A binder at this site has a mixed chemical problem to solve: exposed aromatic and aliphatic side chains lie among acidic and basic ones, and covering the first kind can take water away from the second. The target is an RsbT co-antagonist protein RsbRD N-terminal domain-containing protein from Syntrophobacteraceae.

Target sequence: MAFEDQLSANRSKILKKWFQAIADTYSPETARFLKKEKDPFANPVGNSILEGIEGIYDALFEEIDAAKVSPFLDQVIRVRAVQEFKPSEALVFIFLLKEVIREALSESIDVFPEAFQRMEGKIDELALISFNIYMECREKLYQLRVDEIKNRTARLLQRADFIWETYLKEKEPQEDS

The binder is a 67-residue minibinder that meets the target with two helices.

Starting sequence: SSQFIRDLEIFYVLAWVFRDKIRKQGPGVTEEDKEKLVKGFVKYAALFDPKIDKDEAEEVAKEIVNQ

A model of the two together, with the target as the first chain:
Amino acid sequence: MAFEDQLSANRSKILKKWFQAIADTYSPETARFLKKEKDPFANPVGNSILEGIEGIYDALFEEIDAAKVSPFLDQVIRVRAVQEFKPSEALVFIFLLKEVIREALSESIDVFPEAFQRMEGKIDELALISFNIYMECREKLYQLRVDEIKNRTARLLQRADFIWETYLKEKEPQEDS
Amino acid sequence: SSQFIRDLEIFYVLAWVFRDKIRKQGPGVTEEDKEKLVKGFVKYAALFDPKIDKDEAEEVAKEIVNQ
């Protein structure tokens, strides 16, 4: 059975282990909640991570297409980018997949070492794409900060203008017929 | 100040996640599901930052589920 057939046959097992590894990058309390809360309405963050890694995993069975895989990467990375992770910590989840696969398919890797090397190359491509997505997520968060500073400034100026307009209207004679 | 901006960043990202879940579920979102979503939003906001304004998080979550 070819290495890629083994990857496909073990999809559920690998994704479960990968999800658990991702959850364990968080604090113990967050990790427990991510793992234990199965209701997707009570745990949309966990559900979003799971959906993201499913799409990322499936992308490994084709040539890596940045446009096609980016929505799934963004789904995971956006959540991680807002947290107090260093960039390397936010993105390490991509490389955790290598370890999960190595542990799950060690015998298949011994038989097909070149196929595993090609898989590692695809994961490296995903990591490069992930860096671009991370930077885009950080830029959006920075733009949010800029927009909020501008909005607060506009509200302060608008509030000052309102006070001044109210003052001027109190002094303005009524001239309309 | 900086805590207000940090809260906004967290609410922005969580709002995206929660709106995406509601959108994918479509008209099947019940009032019980909305209650779970509000509690989950506040829970994750506090997990992401223990200093979060929980009252504001709840208001944001209620706006999301009732739009």
């Amino acid at each position: 059975m070819a290495f890629e057939d083994q990857l496909s046959a073990n999809r559920s097992k690998i994704l479960k282990k990968w999800f658990q590894a991702i959850a364990d990058t968080y604090s113990p309390e967050t990790a427990r909640f991510l793992k234990k809360e199965k209701d997707p309405f009570a745990n949309p963050v966990g559900n979003s991570i799971l959906e993201g890694i499913e799409g990322i995993y499936d992308a490994l069975f084709e040539e890596i297409d940045a446009a096609k895989v980016s929505p799934f990467l963004d789904q995971v990375i956006r959540v991680r980018a807002v947290q107090e992770f260093k960039p390397s910590e936010a993105l390490v989840f991509i490389f955790l997949l290598k370890e999960v696969i190595r542990e799950a398919l060690s015998e298949s890797i011994d038989v097909f070492p070149e196929a595993f090397q090609r898989m590692e190359g695809k994961i490296d491509e995903l990591a490069l794409i992930s860096f671009n997505i991370y930077m885009e997520c950080r830029e959006k968060l920075y733009q949010l900060r800029v927009d909020e500073i501008k909005n607060r400034t506009a509200r302060l100026l608008q509030r000052a203008d309102f006070i001044w307009e109210t003052y001027l209207k109190e002094k303005e004679p009524q001239e309309d017929s | 100040s900086s805590q207000f901006i940090r809260d906004l960043e967290i609410f922005y990202v969580l709002a995206w996640v929660f709106r995406d879940k509601i959108r994918k579920q479509g008209p099947g979102v019940t009032e019980e599901d909305k209650e779970k979503l509000v509690k989950g939003f506040v829970k994750y906001a506090a997990l992401f930052d223990p200093k979060i304004d929980k009252d504001e998080a709840e208001e944001v979550a209620k706006e999301i589920v009732n739009q």

All structures and changes in binding described here are predictions, and none is measured. Each variant is compared with the parent, the best design up to that point.

Q: Is binding predicted to be lost with K21F?

A: No, a large gain is predicted. On binder helix 1, K21 lies against target P40, F41 and P44. Phenylalanine keeps these partners and also reaches target N47. A rigid, uncharged ring probably suits this patch of proline and phenylalanine better than a flexible, charged lysine does. K21F is carried forward.

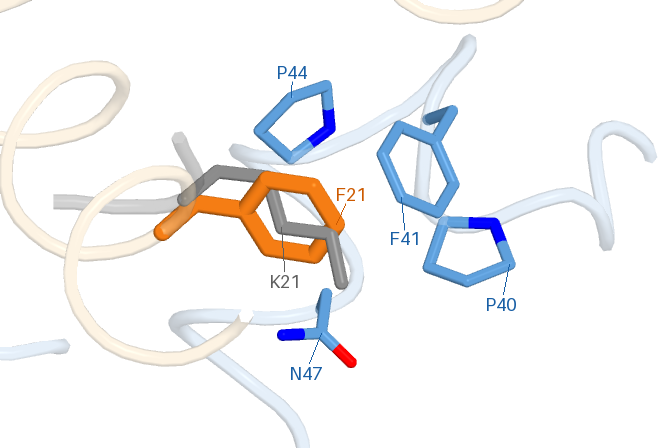
K21F is shown with the old side chain in gray, the new one in orange, and target P40, F41, P44 and N47 in blue. These views use one predicted model apiece and draw its polar contacts as dashes; the text goes by what most predictions agree on, which may be fewer bonds.

Q: A colleague thinks the G40I variant binds more poorly than the parent. Does the prediction agree?

A: Yes, predicted binding is far poorer. G40, on binder helix 2, only grazes target A42, whereas isoleucine presses against it. Meanwhile, binder V17 loses contact with target R78, and binder F21 with target N47. The added bulk may push the helix away from a loop that glycine lets it approach closely. G40 stays.

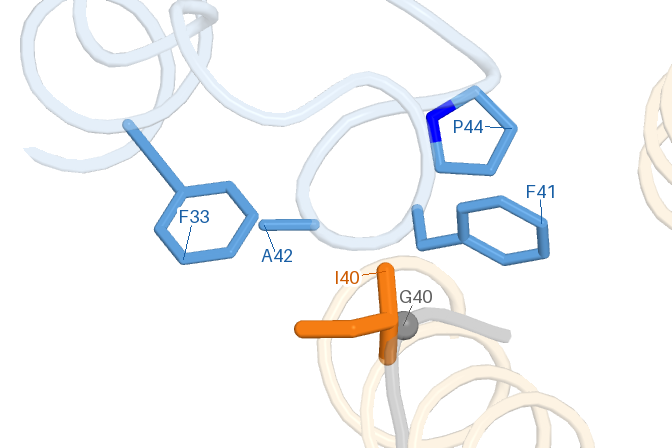
G40I is shown with target F33, F41, A42 and P44.

Q: Is F18N deleterious to binding of the target?

A: Yes, it is predicted to be deleterious. F18, on binder helix 1, rests against target P44, which asparagine hardly reaches. The smaller, polar side chain probably leaves the proline's nonpolar ring less well covered. The parent keeps F18.

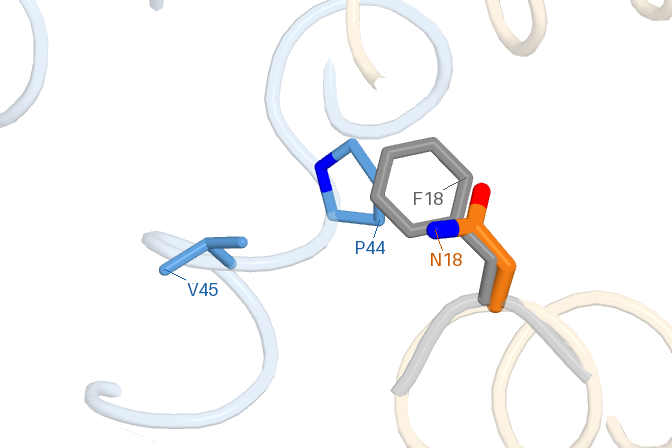
F18N is shown with target P44 and V45.

Q: Suppose Y44I is introduced. What happens to binding?

A: Predicted binding increases. On binder helix 2, Y44 touches target F33, L34, N43 and V45 and forms a hydrogen bond with that asparagine. Isoleucine retains only target F33 and V45. These losses do not explain the gain, though a compact hydrocarbon may fit here more easily, with no hydroxyl to bury. Y44I joins K21F in the parent.

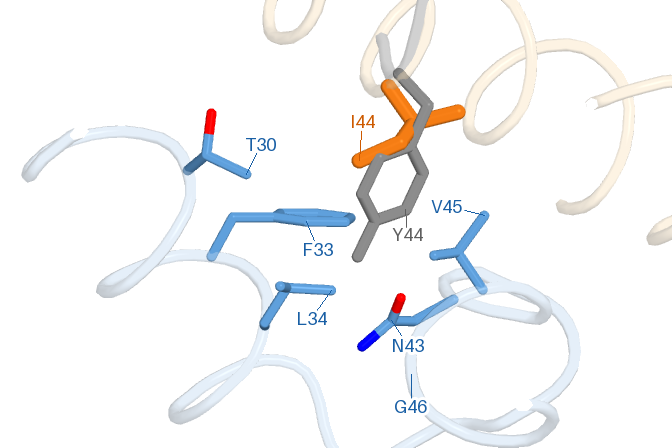
Y44I is shown with target T30, F33, L34, N43, V45 and G46.

Q: Is binding expected to be lost with L37K?

A: Yes, predicted binding declines sharply. L37, on binder helix 2, lies against target F41. Lysine still touches that ring, but probably pays a price for bringing a charge into nonpolar surroundings. Binder F21 also loses its contact with target N47. The swap is dropped.

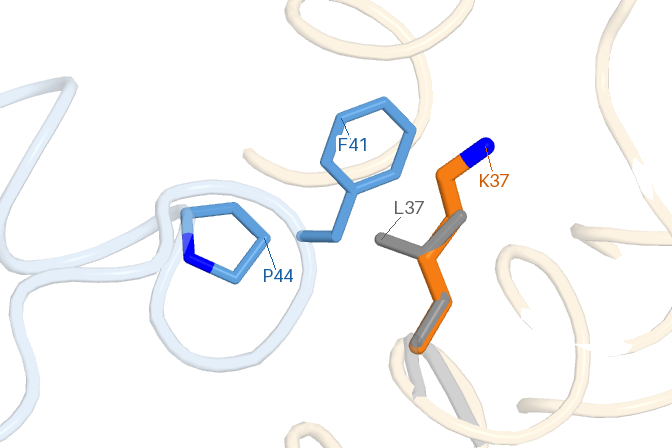
L37K is shown with target F41 and P44.

Q: Is it true that the variant with both V17N and V29Y binds more poorly than the parent?

A: Yes, according to the prediction. V17, on binder helix 1, contacts target P44 and V45. Asparagine keeps the valine, loses the proline and forms a hydrogen bond with target S48. In a binder loop, V29Y turns a marginal touch on target F41 into fuller contact. Lost nonpolar packing at position 17 may outweigh these additions, but neither swap is tested alone. Neither is kept.

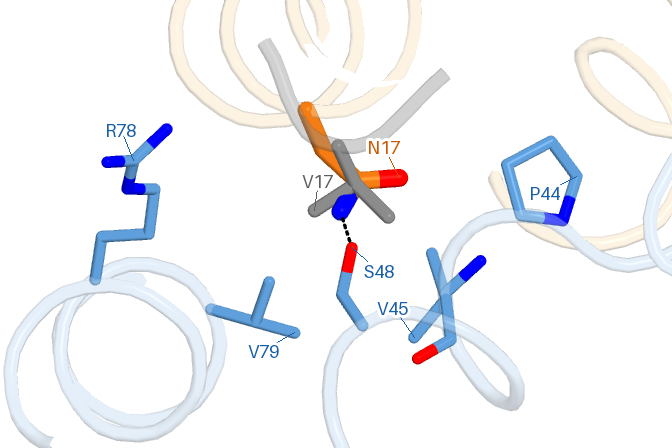
V17N is shown with target P44, V45, S48, R78 and V79.

Q: Is I10L harmful to binding?

A: No, it is predicted to be neutral. I10, on binder helix 1, scarcely meets target V82, while leucine settles against it. New contacts also appear elsewhere, including a backbone hydrogen bond between binder L47 and target T30, yet they bring no clear benefit. The parent retains I10.

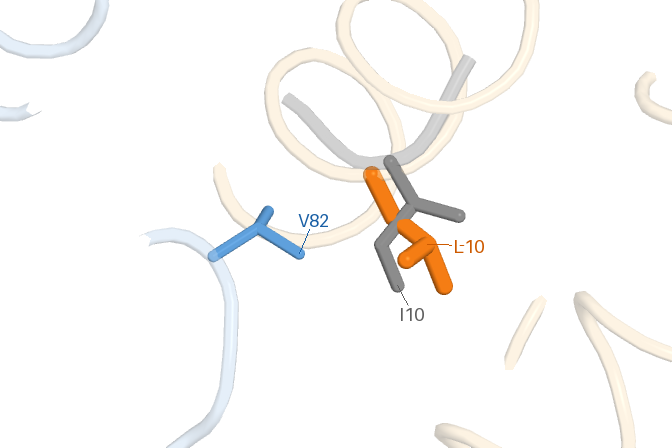
I10L is shown with target V82.

Q: What happens to binding if L37E is introduced?

A: Computed binding decreases. Glutamate, like the leucine it replaces on binder helix 2, touches target F41. Since both a positive and a negative side chain fare worse here, the likely trouble is charge of either sign in a place suited to hydrocarbon. L37 stays.

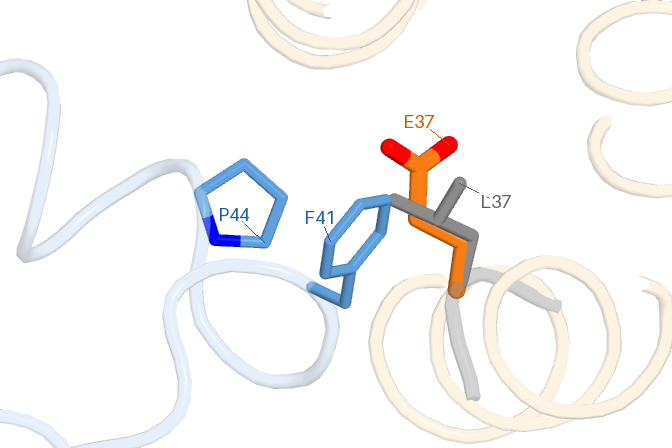
L37E is shown with target F41 and P44.

Q: Is binding lost with K36F?

A: Yes, a large decline is predicted. K36, on binder helix 2, both lies along target F41 and forms a salt bridge with target D39. Phenylalanine keeps the ring contact but cannot pair with the aspartate, which probably accounts for the loss. The same exchange that helps at binder position 21 here removes a lysine that has a charged partner. K36 is retained.

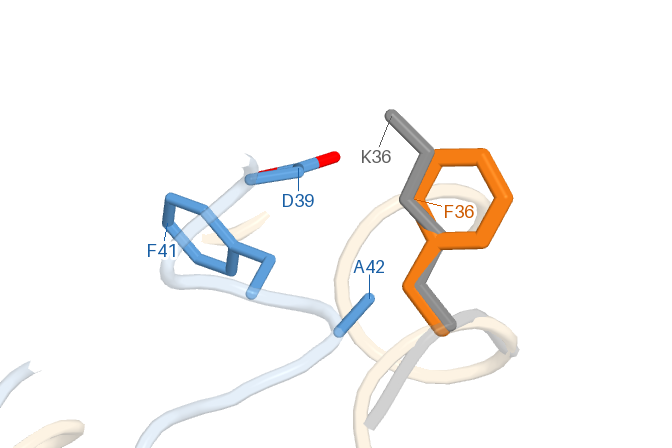
K36F is shown with target D39, F41 and A42.

Q: My colleague expects the F48T variant to bind more poorly than the parent. Is that so?

A: Yes, the prediction supports your colleague. F48, on binder helix 2, sits against target V79 and Q83. Threonine makes a hydrogen bond to the glutamine but no longer reaches the valine. The new bond apparently cannot replace the packing of a large ring, and the swap is set aside.

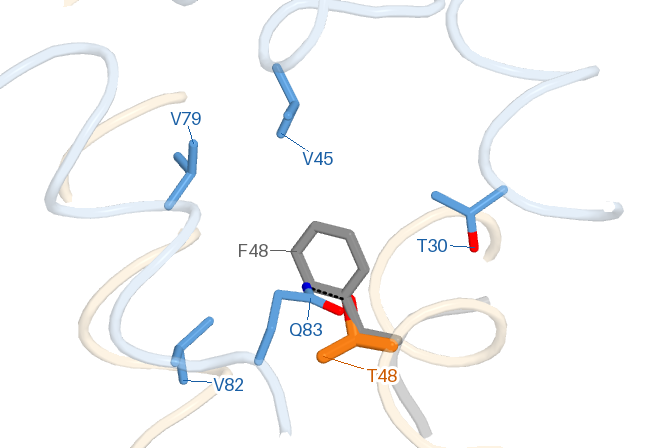
F48T is shown with target T30, V45, V79, V82 and Q83.

Q: Is the combination of W16P and L47Y deleterious to binding?

A: Yes, it is computed to be deleterious. On binder helix 1, W16 leans on target R78, a contact that proline all but loses. On helix 2, tyrosine keeps the contacts of L47 with target E29, T30 and F33 and adds a backbone hydrogen bond to the threonine. The salt bridge between binder R6 and target E84 disappears. Proline may distort helix 1, since it lacks the backbone NH that a helix uses, but the two effects cannot be separated. The parent is unchanged.

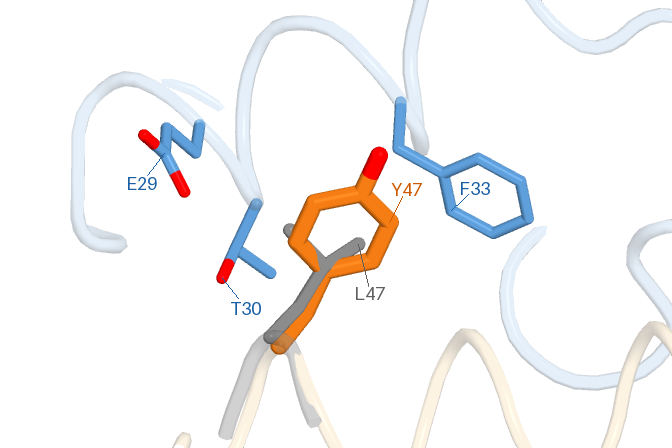
L47Y is shown with target E29, T30 and F33.

Q: Suppose F18L and K36I go in together. What happens to binding?

A: Predicted binding decreases. On binder helix 1, leucine loses the hold of F18 on target P44 and finds no steady partner. On helix 2, isoleucine touches target F41 and A42 but gives up the salt bridge to target D39. Both losses echo earlier single swaps at these positions, so either or both may contribute. Neither swap is carried forward.

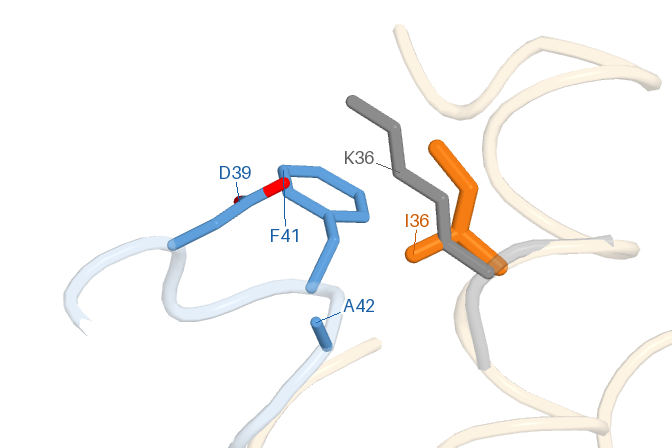
K36I is shown with target D39, F41 and A42.

Q: Does the binder lose binding with I5L?

A: No, predicted binding is preserved. I5, early in binder helix 1, lies against target R145 and E148. Leucine keeps both and adds target I149. The two similarly sized hydrocarbons seem to serve about equally well, and I5 remains.

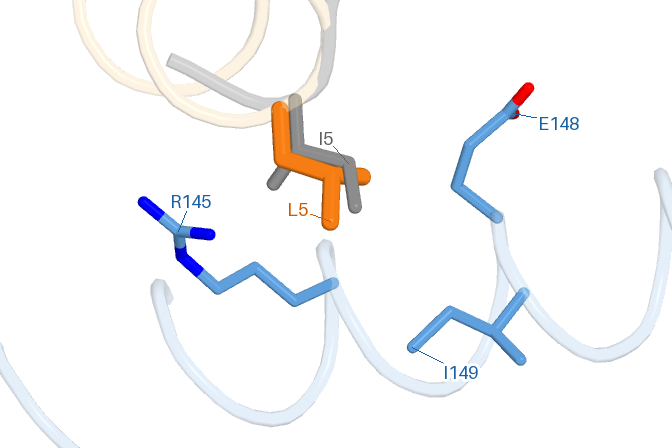
I5L is shown with target R145, E148 and I149.

Q: Does the D33Q variant bind more poorly than the parent, as a colleague suggests?

A: No, modelled binding is comparable. Aspartate and glutamine both touch target F41 from binder helix 2, which suggests that this contact does not depend on a negative charge. The parent keeps D33.

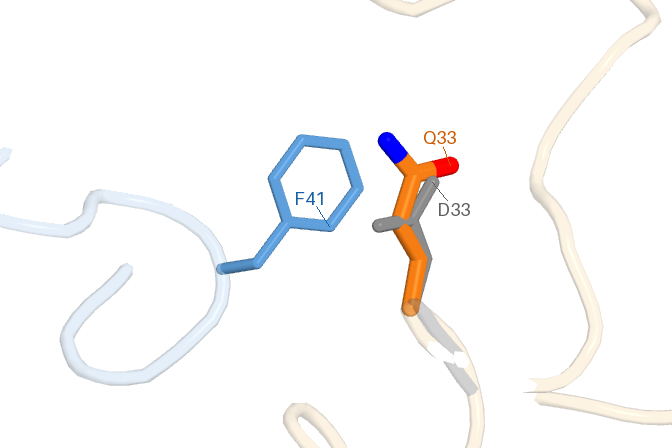
D33Q is shown with target F41, with the old binder laid onto the new pose.

Q: Is pairing F4E with W16E deleterious to binding?

A: No, it is predicted to be advantageous. On binder helix 1, F4 touches target E148 and W16 touches target R78. In their place, binder E4 forms a salt bridge with target R152, and binder E16 with target K140. Glutamates may suit these charged surroundings better than large aromatic rings, although neither swap can be credited alone. Both enter the parent.

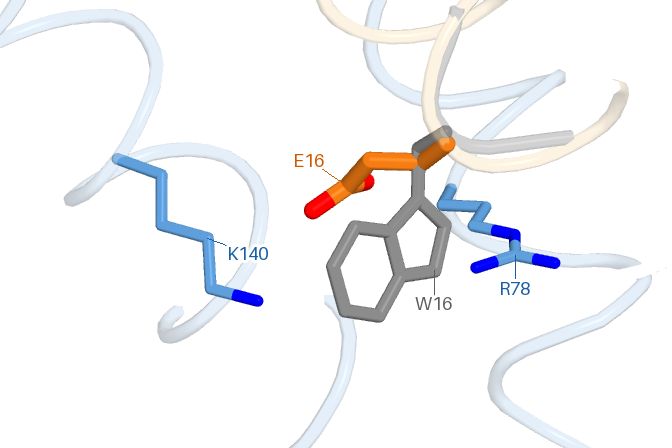
W16E is shown with target R78 and K140.

Q: If E16Q is now introduced, what happens to binding?

A: Predicted binding stays about the same. Glutamine, on binder helix 1, loses the salt bridge to target K140 and only brushes target R78. That bridge therefore seems dispensable. The preceding gain could come from F4E, from removing the tryptophan, or from both. E16 stays.

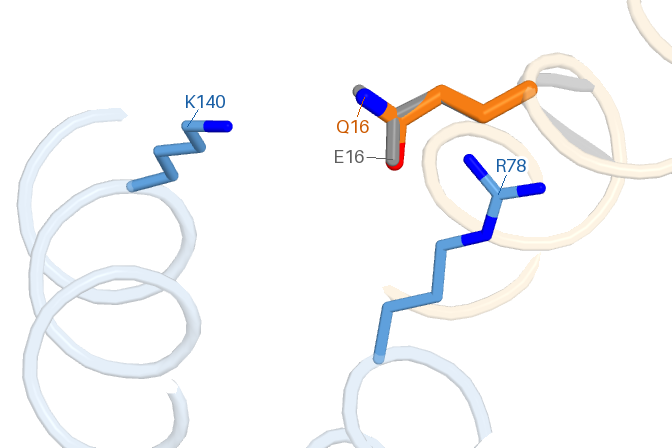
E16Q is shown with target R78 and K140.

The best design overall carries F4E, W16E, K21F and Y44I. It is predicted to bind far better than the starting design, and its interface is modelled with confidence.

Final sequence: SSQEIRDLEIFYVLAEVFRDFIRKQGPGVTEEDKEKLVKGFVKIAALFDPKIDKDEAEEVAKEIVNQ

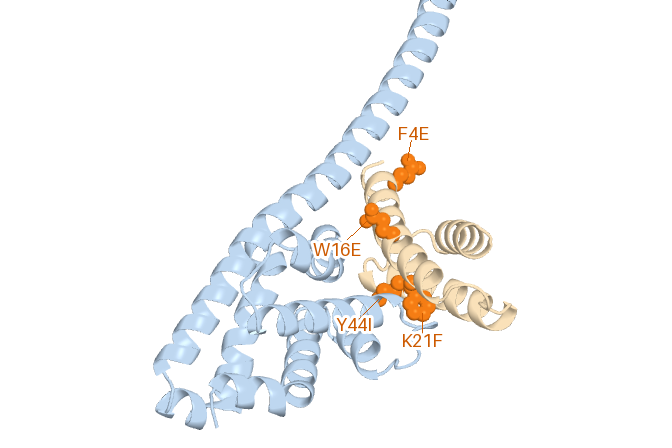
The whole final complex is shown with the target in pale blue, the binder in pale orange, and the side chains that differ from the start as orange spheres.

The predictions favor a binder that covers the target's nonpolar patch around P40, F41, P44 and V45. That means aromatic rings at binder positions 18 and 21, leucine at 37, compact isoleucine at 44 and probably valine at 17, with glycine leaving room at 40. Binder F48 extends the packing to target V79 and Q83.

Charge is favored where it has a partner, most clearly in binder K36 opposite target D39. The best design also pairs binder R6, E9, D20 and K24 with target E84, R145, R78 and E51, respectively, though no swap tests these pairs. Glutamate at binder position 4 together with glutamate or glutamine at 16 is favored over the two aromatics, while positions 5, 10 and 33 tolerate the modest swaps tried.

The predictions argue against a charge at binder position 37, added bulk at 40, a small polar residue at 18 or 48, and loss of the salt bridge at 36. They also caution against trading nonpolar packing for a new hydrogen bond on this surface.